Nanobody design against a Helicobacter pylori dynamin-like protein

The target was the dynamin-like helical domain-containing protein of Helicobacter pylori, possibly a single domain of it.

Target: MSAKAHLILYALNPSNPIKESHKDDLKRLFRTLNLLSRTIFVISRFDEEADIEDEEDYNKRFKIKKENIQNRLNDLISLSEKEKESLSIVAVAANPFNEGLEHWLKHKEEFQKLSHIKTLQDATQKKIKENGGKLTIIEETKKSVIQDVVDR

Starting nanobody, numbered sequentially along the chain: QVQLQESGGGLVQAGDSLRLSCTTSGSTFSNITLGWFRQAPGEEREFGASISSGGSTYYADSVKGRFTISRDNAKNTVYLQMNSLKAEDTAVYYCAAMERPPSMSSIYLIYWGQGTQVTVSS

In silico complex, binder last:
């Protein structure tokens, strides 16, 4: 029985998420290796693009950015309609207001709201279900894993 | 591609200790973070512990002080030493690996083992 639940987190820069220079790597990962269905695109530091305290602004900005990413991926790797509908894109702000890890460990409920980390947790669960398993890697994930995704 | 195989599970009494092992195989082990997750019946899989390639360790609050994660890079093996086991530690324990390919720094590849059952009776 082969190893199963391969999950890919693809970290995106909030201001310029998909660059032309990424084209060959994207084609390799998603056409040659056929890994798109196992991938979650994570827009890091989204508090740089949206007001995380204003849910309406956040959702509007995210929708615009998501559509731009979908269009850019389509330009680079020619997405089918099924692939467009199944793309997993989330946005997170793992260090709201640049207050740091120590601050947010003391304010966990506020962190959950402002960071939108729940959306990444939910997307992860969905991908695991679709690939025959369950995973909760984000809810209790240590600083280093989240920070690596965010800092990219 | 990383493959993971867990071992060391079994049935023990509350208060006992148990050591889980996970052997990794594949050609790319640089920058691999290794960890253990667990899943009790009817619950979602939860984080237990992780250890970076540099040896930094992280633990869930529920196991901190009782469990110790370690790695032997020469043997490509990660261990979970579980002490003072409680009935609520009963779960399937999964080894996990996160790889950062050196050629594309934006990518995290996550792999799972098949799991090993740990049952702690009162």
């Amino acid at each position: 029985m082969s190893a199963k639940a391969h999950l890919i987190l693809y970290a995106l820069n909030p201001s310029n998420p998909i660059k032309e220079s990424h084209k060959d790597d994207l084609k390799r990962l998603f056409r040659t290796l056929n890994l798109l269905s196992r991938t979650i695109f994570v827009i890091s530091r989204f508090d740089e693009e949206a007001d995380i305290e204003d849910e309406e602004d956040y959702n509007k900005r995210f929708k615009i950015k998501k559509e731009n990413i979908q269009n850019r991926l389509n330009d680079l790797i020619s997405l089918s309609e099924k692939e467009k509908e199944s793309l997993s894109i989330v946005a997170v702000a793992a260090n709201p207001f640049n207050e740091g890890l120590e601050h947010w460990l003391k304010h966990k409920e506020e962190f959950q709201k402002l960071s939108h980390i729940k959306t990444l947790q939910d997307a992860t669960q969905k991908k695991i279900k679709e690939n025959g398993g369950k995973l909760t890697i984000i809810e209790e994930t240590k600083k280093s894993v989240i920070q690596d995704v965010v800092d990219r | 591609q990383v493959q993971l195989q867990e071992s060391g599970g079994g049935l023990v009494q509350a208060g006992d200790s148990l050591r889980l092992s996970c052997t990794t195989s594949g050609s790319t082990f640089s920058n691999i973070t290794l960890g253990w997750f667990r899943q009790a019946p009817g619950e979602e899989r939860e984080f237990g512990a992780s250890i970076s390639s540099g040896g930094s360790t992280y633990y869930a609050d529920s196991v901190k002080g009782r469990f110790t994660i370690s790695r032997d890079n020469a043997k490509n093996t990660v261990y979970l030493q579980m002490n003072s086991l409680k009935a609520e530690d009963t779960a399937v324990y999964y080894c996990a690996a996160m790889e950062r390919p050196p050629s594309m720094s934006s990518i995290y590849l996550i792999y799972w083992g098949q799991g090993t059952q740990v049952t702690v009776s009162s």

Every structure and binding effect described here is a computational prediction, not a measurement.

The first step made Y108F, I110R and Y111Q in the binder's CDR3, and the variant was predicted to bind less strongly than the starting design. Y108 and I110 had formed backbone hydrogen bonds with target L9 and L7, their side chains resting on the same leucines. The variant could not be placed reliably. Arginine may have suited that greasy surface poorly, and the mutations were dropped.

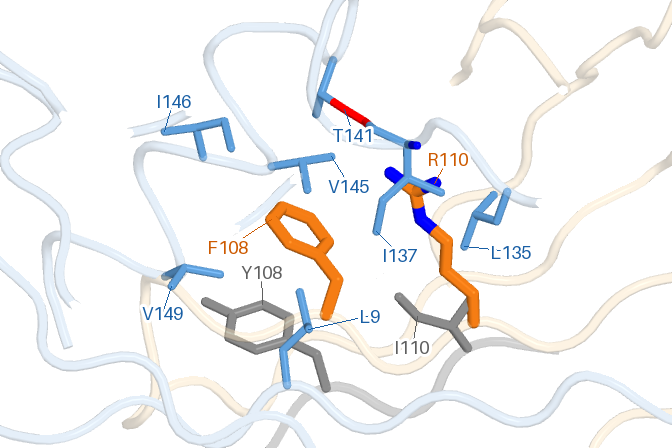
Y108F and I110R overlaid on the earlier pose near target L9, T141 and V149, with old side chains gray, new ones orange and target residues blue. Throughout, dashed lines are the polar contacts of just the one model drawn; the description keeps to bonds found in a majority of the models.

Carrying Y58H and Y111G, the binder was expected to attach less firmly. Y58, in CDR2, had lain against target K142, while Y111 only grazed target A5 and H6. No dependable complex emerged, so the contacts could not show which mutation mattered.

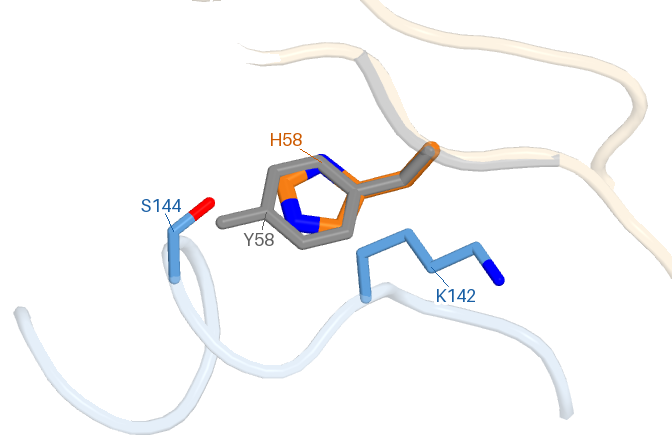
Y58H overlaid on the earlier pose beside target K142 and S144.

With S105Y, Y108A and Y111H, modelled binding was looser, and the binder's position was uncertain. Alanine could hardly have covered target L9, D148 and V149 as Y108 had, which may have contributed. The starting sequence remained the working design.

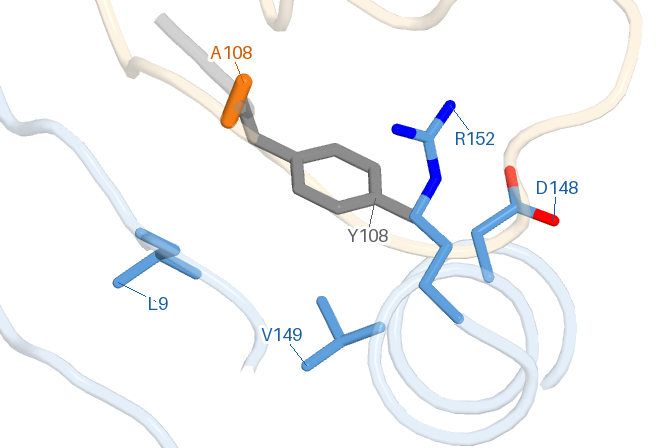
Y108A overlaid on the earlier pose near target L9, D148, V149 and R152.

The S105P and I110Y variant was predicted to bind far more strongly and became the working design. Y110 kept the contacts with target L7 and L9, reached T141 and added backbone hydrogen bonding to H6. P105, like the serine, only brushed target R152. Elsewhere, binder S103 gained a hydrogen bond to target D25, while contacts with L135, V145 and V149 were lost. The larger ring may have seated CDR3 better along the target's strand, though proline could also have helped by stiffening the loop.

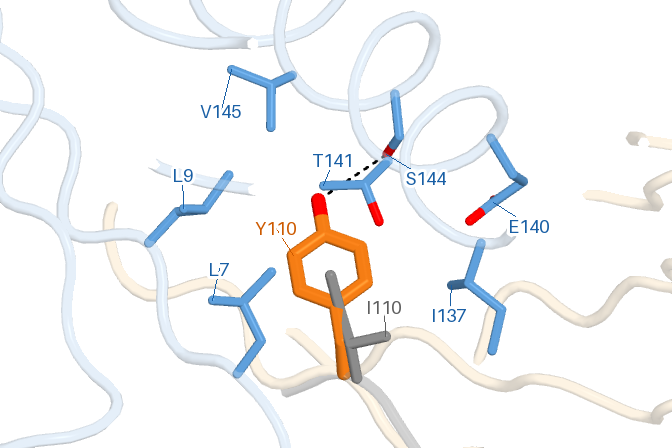
I110Y among target L7, L9, T141 and V145.

Carrying M98I, L109K and Y111R in CDR3, the binder was expected to attach much less firmly than the working design. L109 had rested on target A5 and I8, and Y111 on K4 and A5, whereas M98 had been peripheral. No trustworthy pose remained. Positive charges on a nonpolar patch beside a target lysine were a plausible cause.

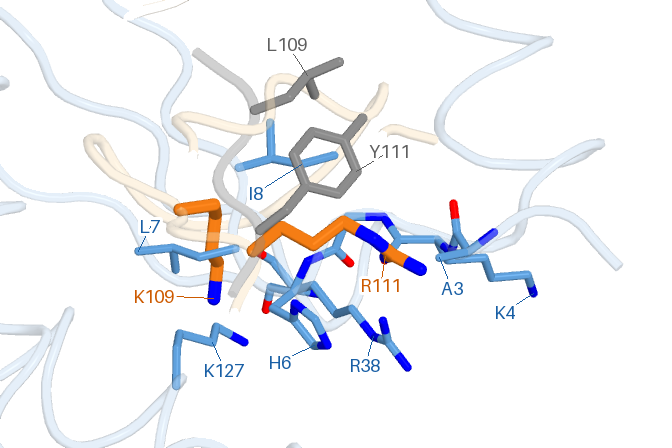
L109K and Y111R overlaid on the earlier pose near target K4, A5 and I8.

Y108D and Y110F loosened the modelled binding. D108 kept its backbone bond to target L9 and formed a salt bridge with R152, but gave up the packing on L9 and sat near the like-charged D148. F110 preserved the strand contacts and touched target I137 instead of T141, and binder S103 lost its bond to D25. The salt bridge apparently did not make up for these changes.

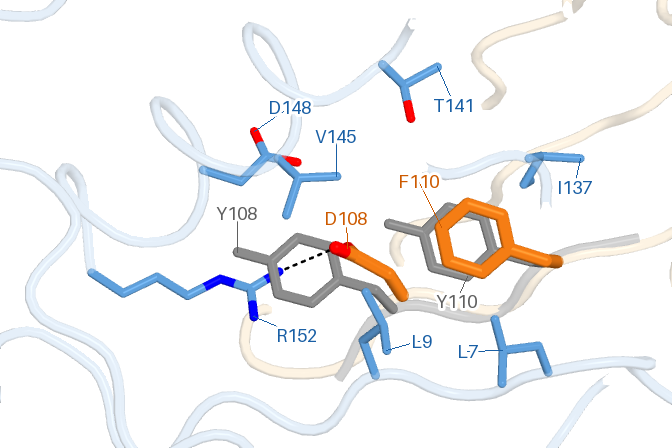
Y110F and Y108D near target L7, L9, D148 and R152.

The S106W, L109I and Y110A variant was predicted to bind less strongly. W106 added contact with target H22, but I109 lost A5, and A110 no longer reached L9 or T141. The binder shifted, and its M104 left target L26. Backbone bonds at 106 and 110 survived, suggesting that strand pairing also needed side-chain support.

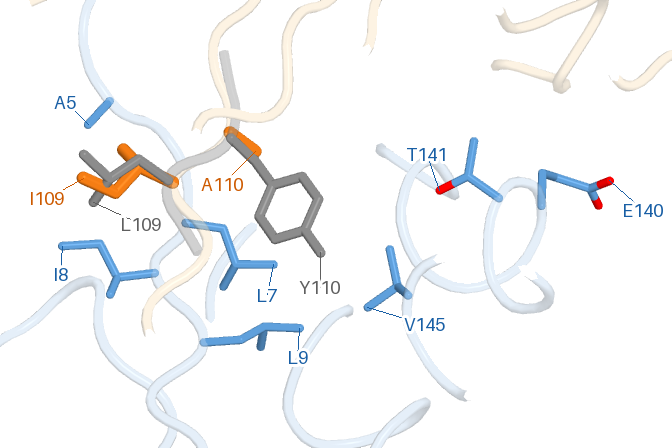
Y110A and L109I near target A5, L7, I8 and L9.

Carrying S106A, Y110L and Y111H, the binder was expected to attach far less firmly, and no reliable complex was found. S106 had lain on target Y10 and paired with the A11 backbone, which alanine could in principle still do. Losing the tyrosines that covered target K4, A5, L7 and L9 seemed a likelier cause.

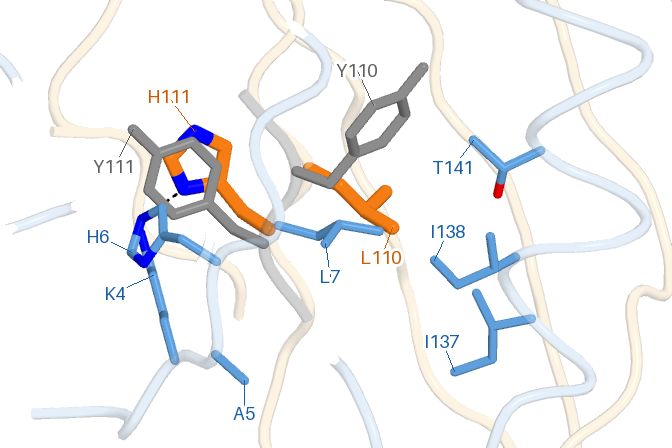
Y110L and Y111H near target K4, A5, L7 and T141.

With M98W, P105D and I107L, modelled binding became much looser, and the pose was unresolved. I107 had bridged target Y10 and the helix residue L29, while the other positions scarcely met the target. Leucine lacks the beta branching that favors strands, but the bulky tryptophan or the lost proline could equally have disturbed CDR3.

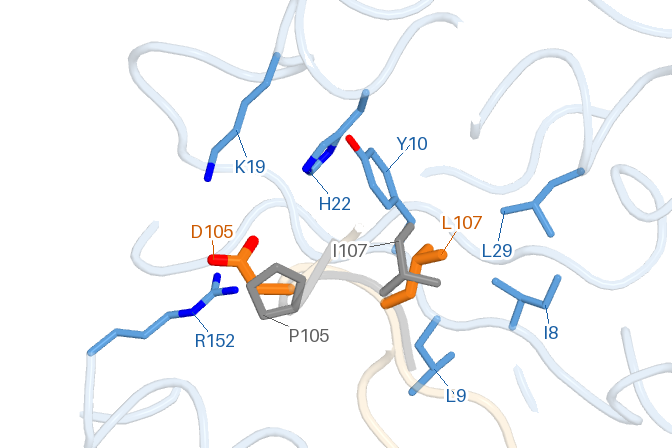
I107L and P105D near target Y10, L29 and R152.

The P101N, S103R and Y108M variant was predicted to bind more strongly and became the working design. R103 replaced a hydrogen bond to target D25 with a salt bridge and packing, despite the nearby target R28. M108 retained the tyrosine's contacts with target L9 and D148, so a ring was apparently unnecessary there. Position 101 stayed clear of the target. Binder Y110 left T141 and hydrogen bonded to D148. The charge pair was a plausible source of the gain, though it was never tested alone.

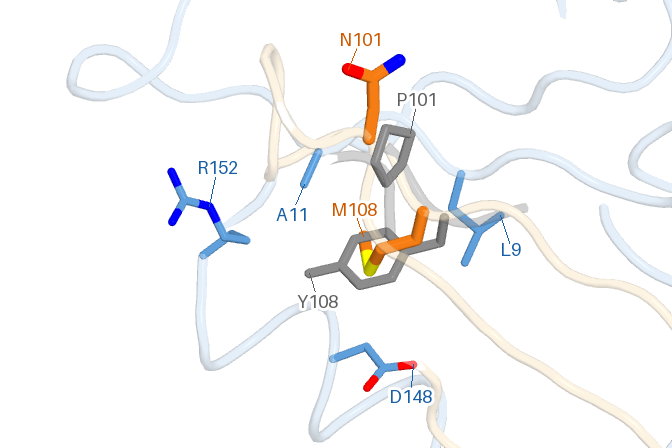
Y108M and P101N, with target L9, A11, D148 and R152.

Carrying Y58L, R103P and S106P, the binder was expected to attach far less firmly, with no credible pose. Y58 had become marginal, but R103P removed the charge facing target D25. S106 had hydrogen bonded to target A11 and N16, and proline offers neither a backbone NH nor a hydroxyl for such bonds.

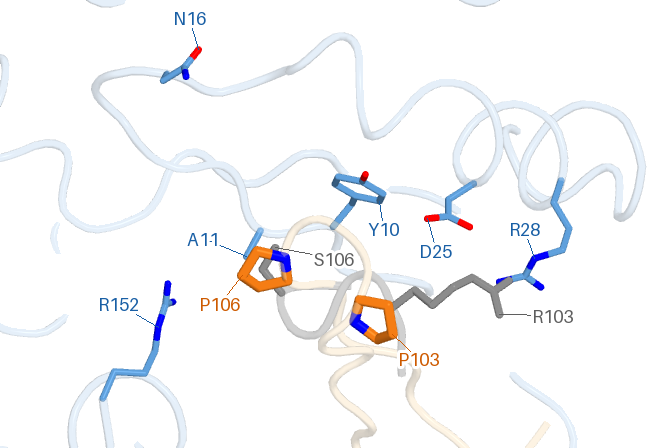
S106P and R103P near target A11, N16 and D25.

S106H and Y111N made the modelled binding much looser and left the binder without a settled position. Histidine may have fitted poorly in the serine's hydrogen bonds with target A11 and N16, and asparagine offered less surface than Y111 had laid on target K4 and A5.

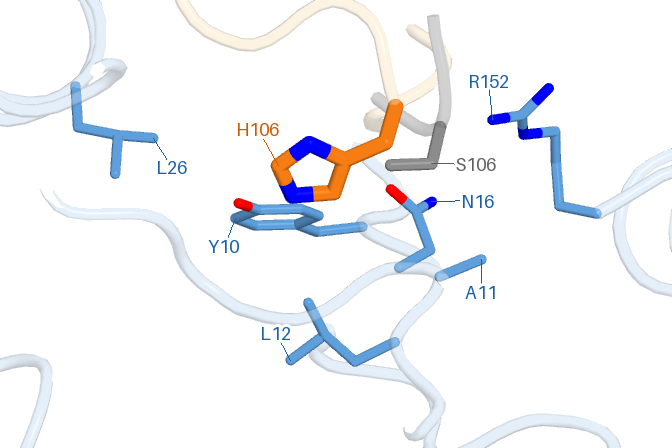
S106H overlaid on the earlier pose near target Y10, A11 and N16.

The R103S, M104D and P105L variant was predicted to bind far less strongly and could not be placed with confidence. M104 had nestled against target H22, D25 and L26, and P105 against R152. Serine at 103 had been tolerated earlier, so suspicion fell more on the lost proline or on putting an acid beside target D25 and L26.

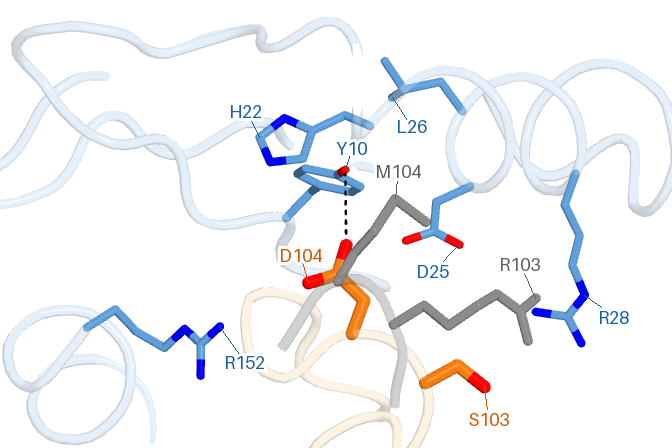
M104D and R103S near target H22, D25, L26 and R28.

Carrying R100Y, S106T and L109W, the binder was expected to attach much less firmly, and its pose was again uncertain. R100, in CDR3, had hydrogen bonded to the backbone of target D148 while lying near R152. Removing that like-charge pairing brought no rescue. Tryptophan may have crowded the site L109 occupied on target A5 and I8.

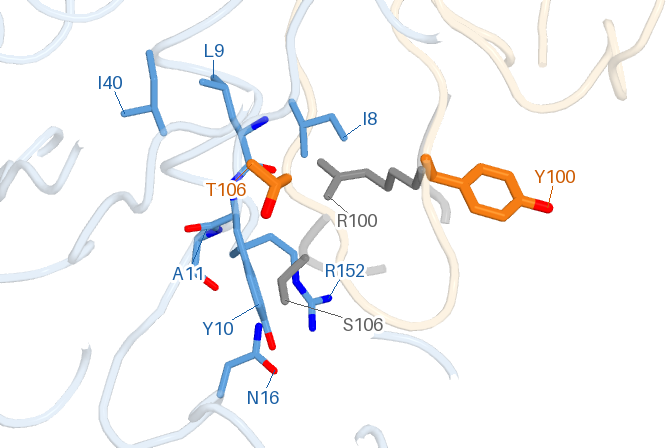
S106T and R100Y overlaid on the earlier pose near target A11, N16 and R152.

With I32L, S106N and I107V, modelled binding was tighter, and the variant became the working design. N106 kept the hydrogen bonds to target A11, packed against N16 instead of hydrogen bonding to it, and left R152. V107 stayed on target Y10 but lost L29. Position 32, in CDR1, made no lasting target contact. These contacts did not readily explain the gain.

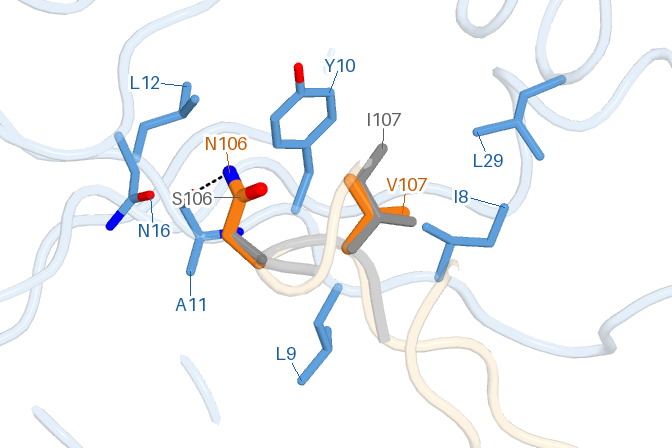
S106N and I107V near target Y10, A11, N16 and L29.

The L109F, Y110N and Y111W variant was predicted to bind far less strongly, and no convincing complex formed. The original residues had covered target K4, A5, L7, I8 and L9. A small polar side chain on the leucines, flanked by enlarged ones, probably matched that strand poorly.

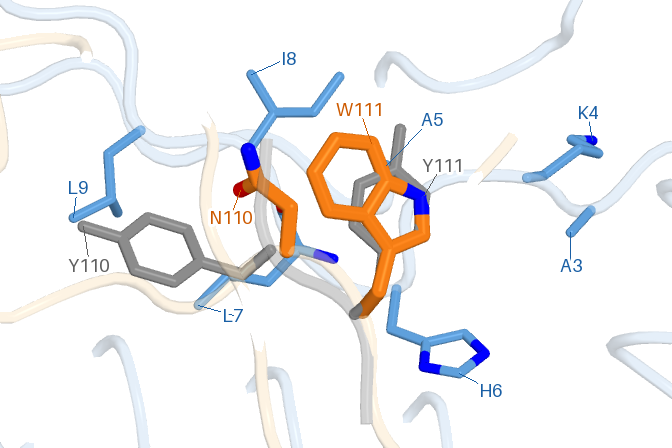
Y110N and Y111W overlaid on the earlier pose near target K4, A5, L7 and L9.

The best design overall carried I32L, P101N, S103R, S105P, S106N, I107V, Y108M and I110Y. It had a confidently modelled interface and was predicted to bind far more strongly than the start.

Final nanobody: QVQLQESGGGLVQAGDSLRLSCTTSGSTFSNLTLGWFRQAPGEEREFGASISSGGSTYYADSVKGRFTISRDNAKNTVYLQMNSLKAEDTAVYYCAAMERNPRMPNVMLYYWGQGTQVTVSS

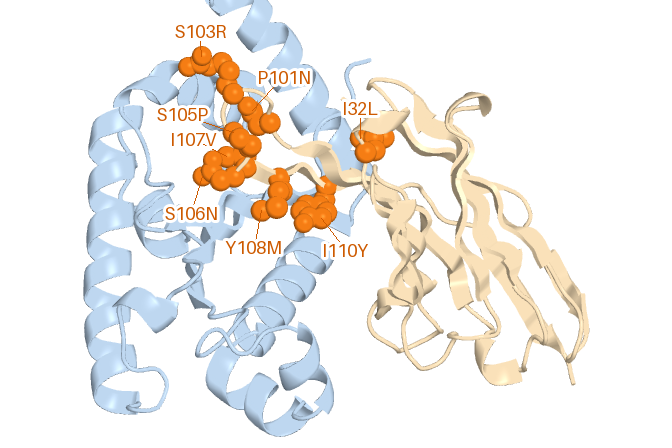
The final complex, with the target pale blue, the binder pale orange and the side chains that differ from the start as orange spheres.

The predictions favored a CDR3 that paired with the target strand from H6 to A11, through the backbone of binder positions 106, 108 and 110 and framework W112. The preferred side chains were asparagine or serine at 106 beside target A11 and N16, valine or isoleucine at 107 on Y10, methionine at 108 on L9, leucine at 109 on A5 and I8, and tyrosines at 110 on L7 and L9 and at 111 on K4 and A5. Against the target helix, the predictions favored R103 opposite D25 and M104 on H22 and L26, followed by proline at 105.

They disfavored charged residues at 104 and 108 to 111, proline or large rings at 106, and small side chains at 108 or 110. Every variant that replaced L109 or Y111 also fared worse. Because mutations always came in groups, these preferences are inferences from combinations.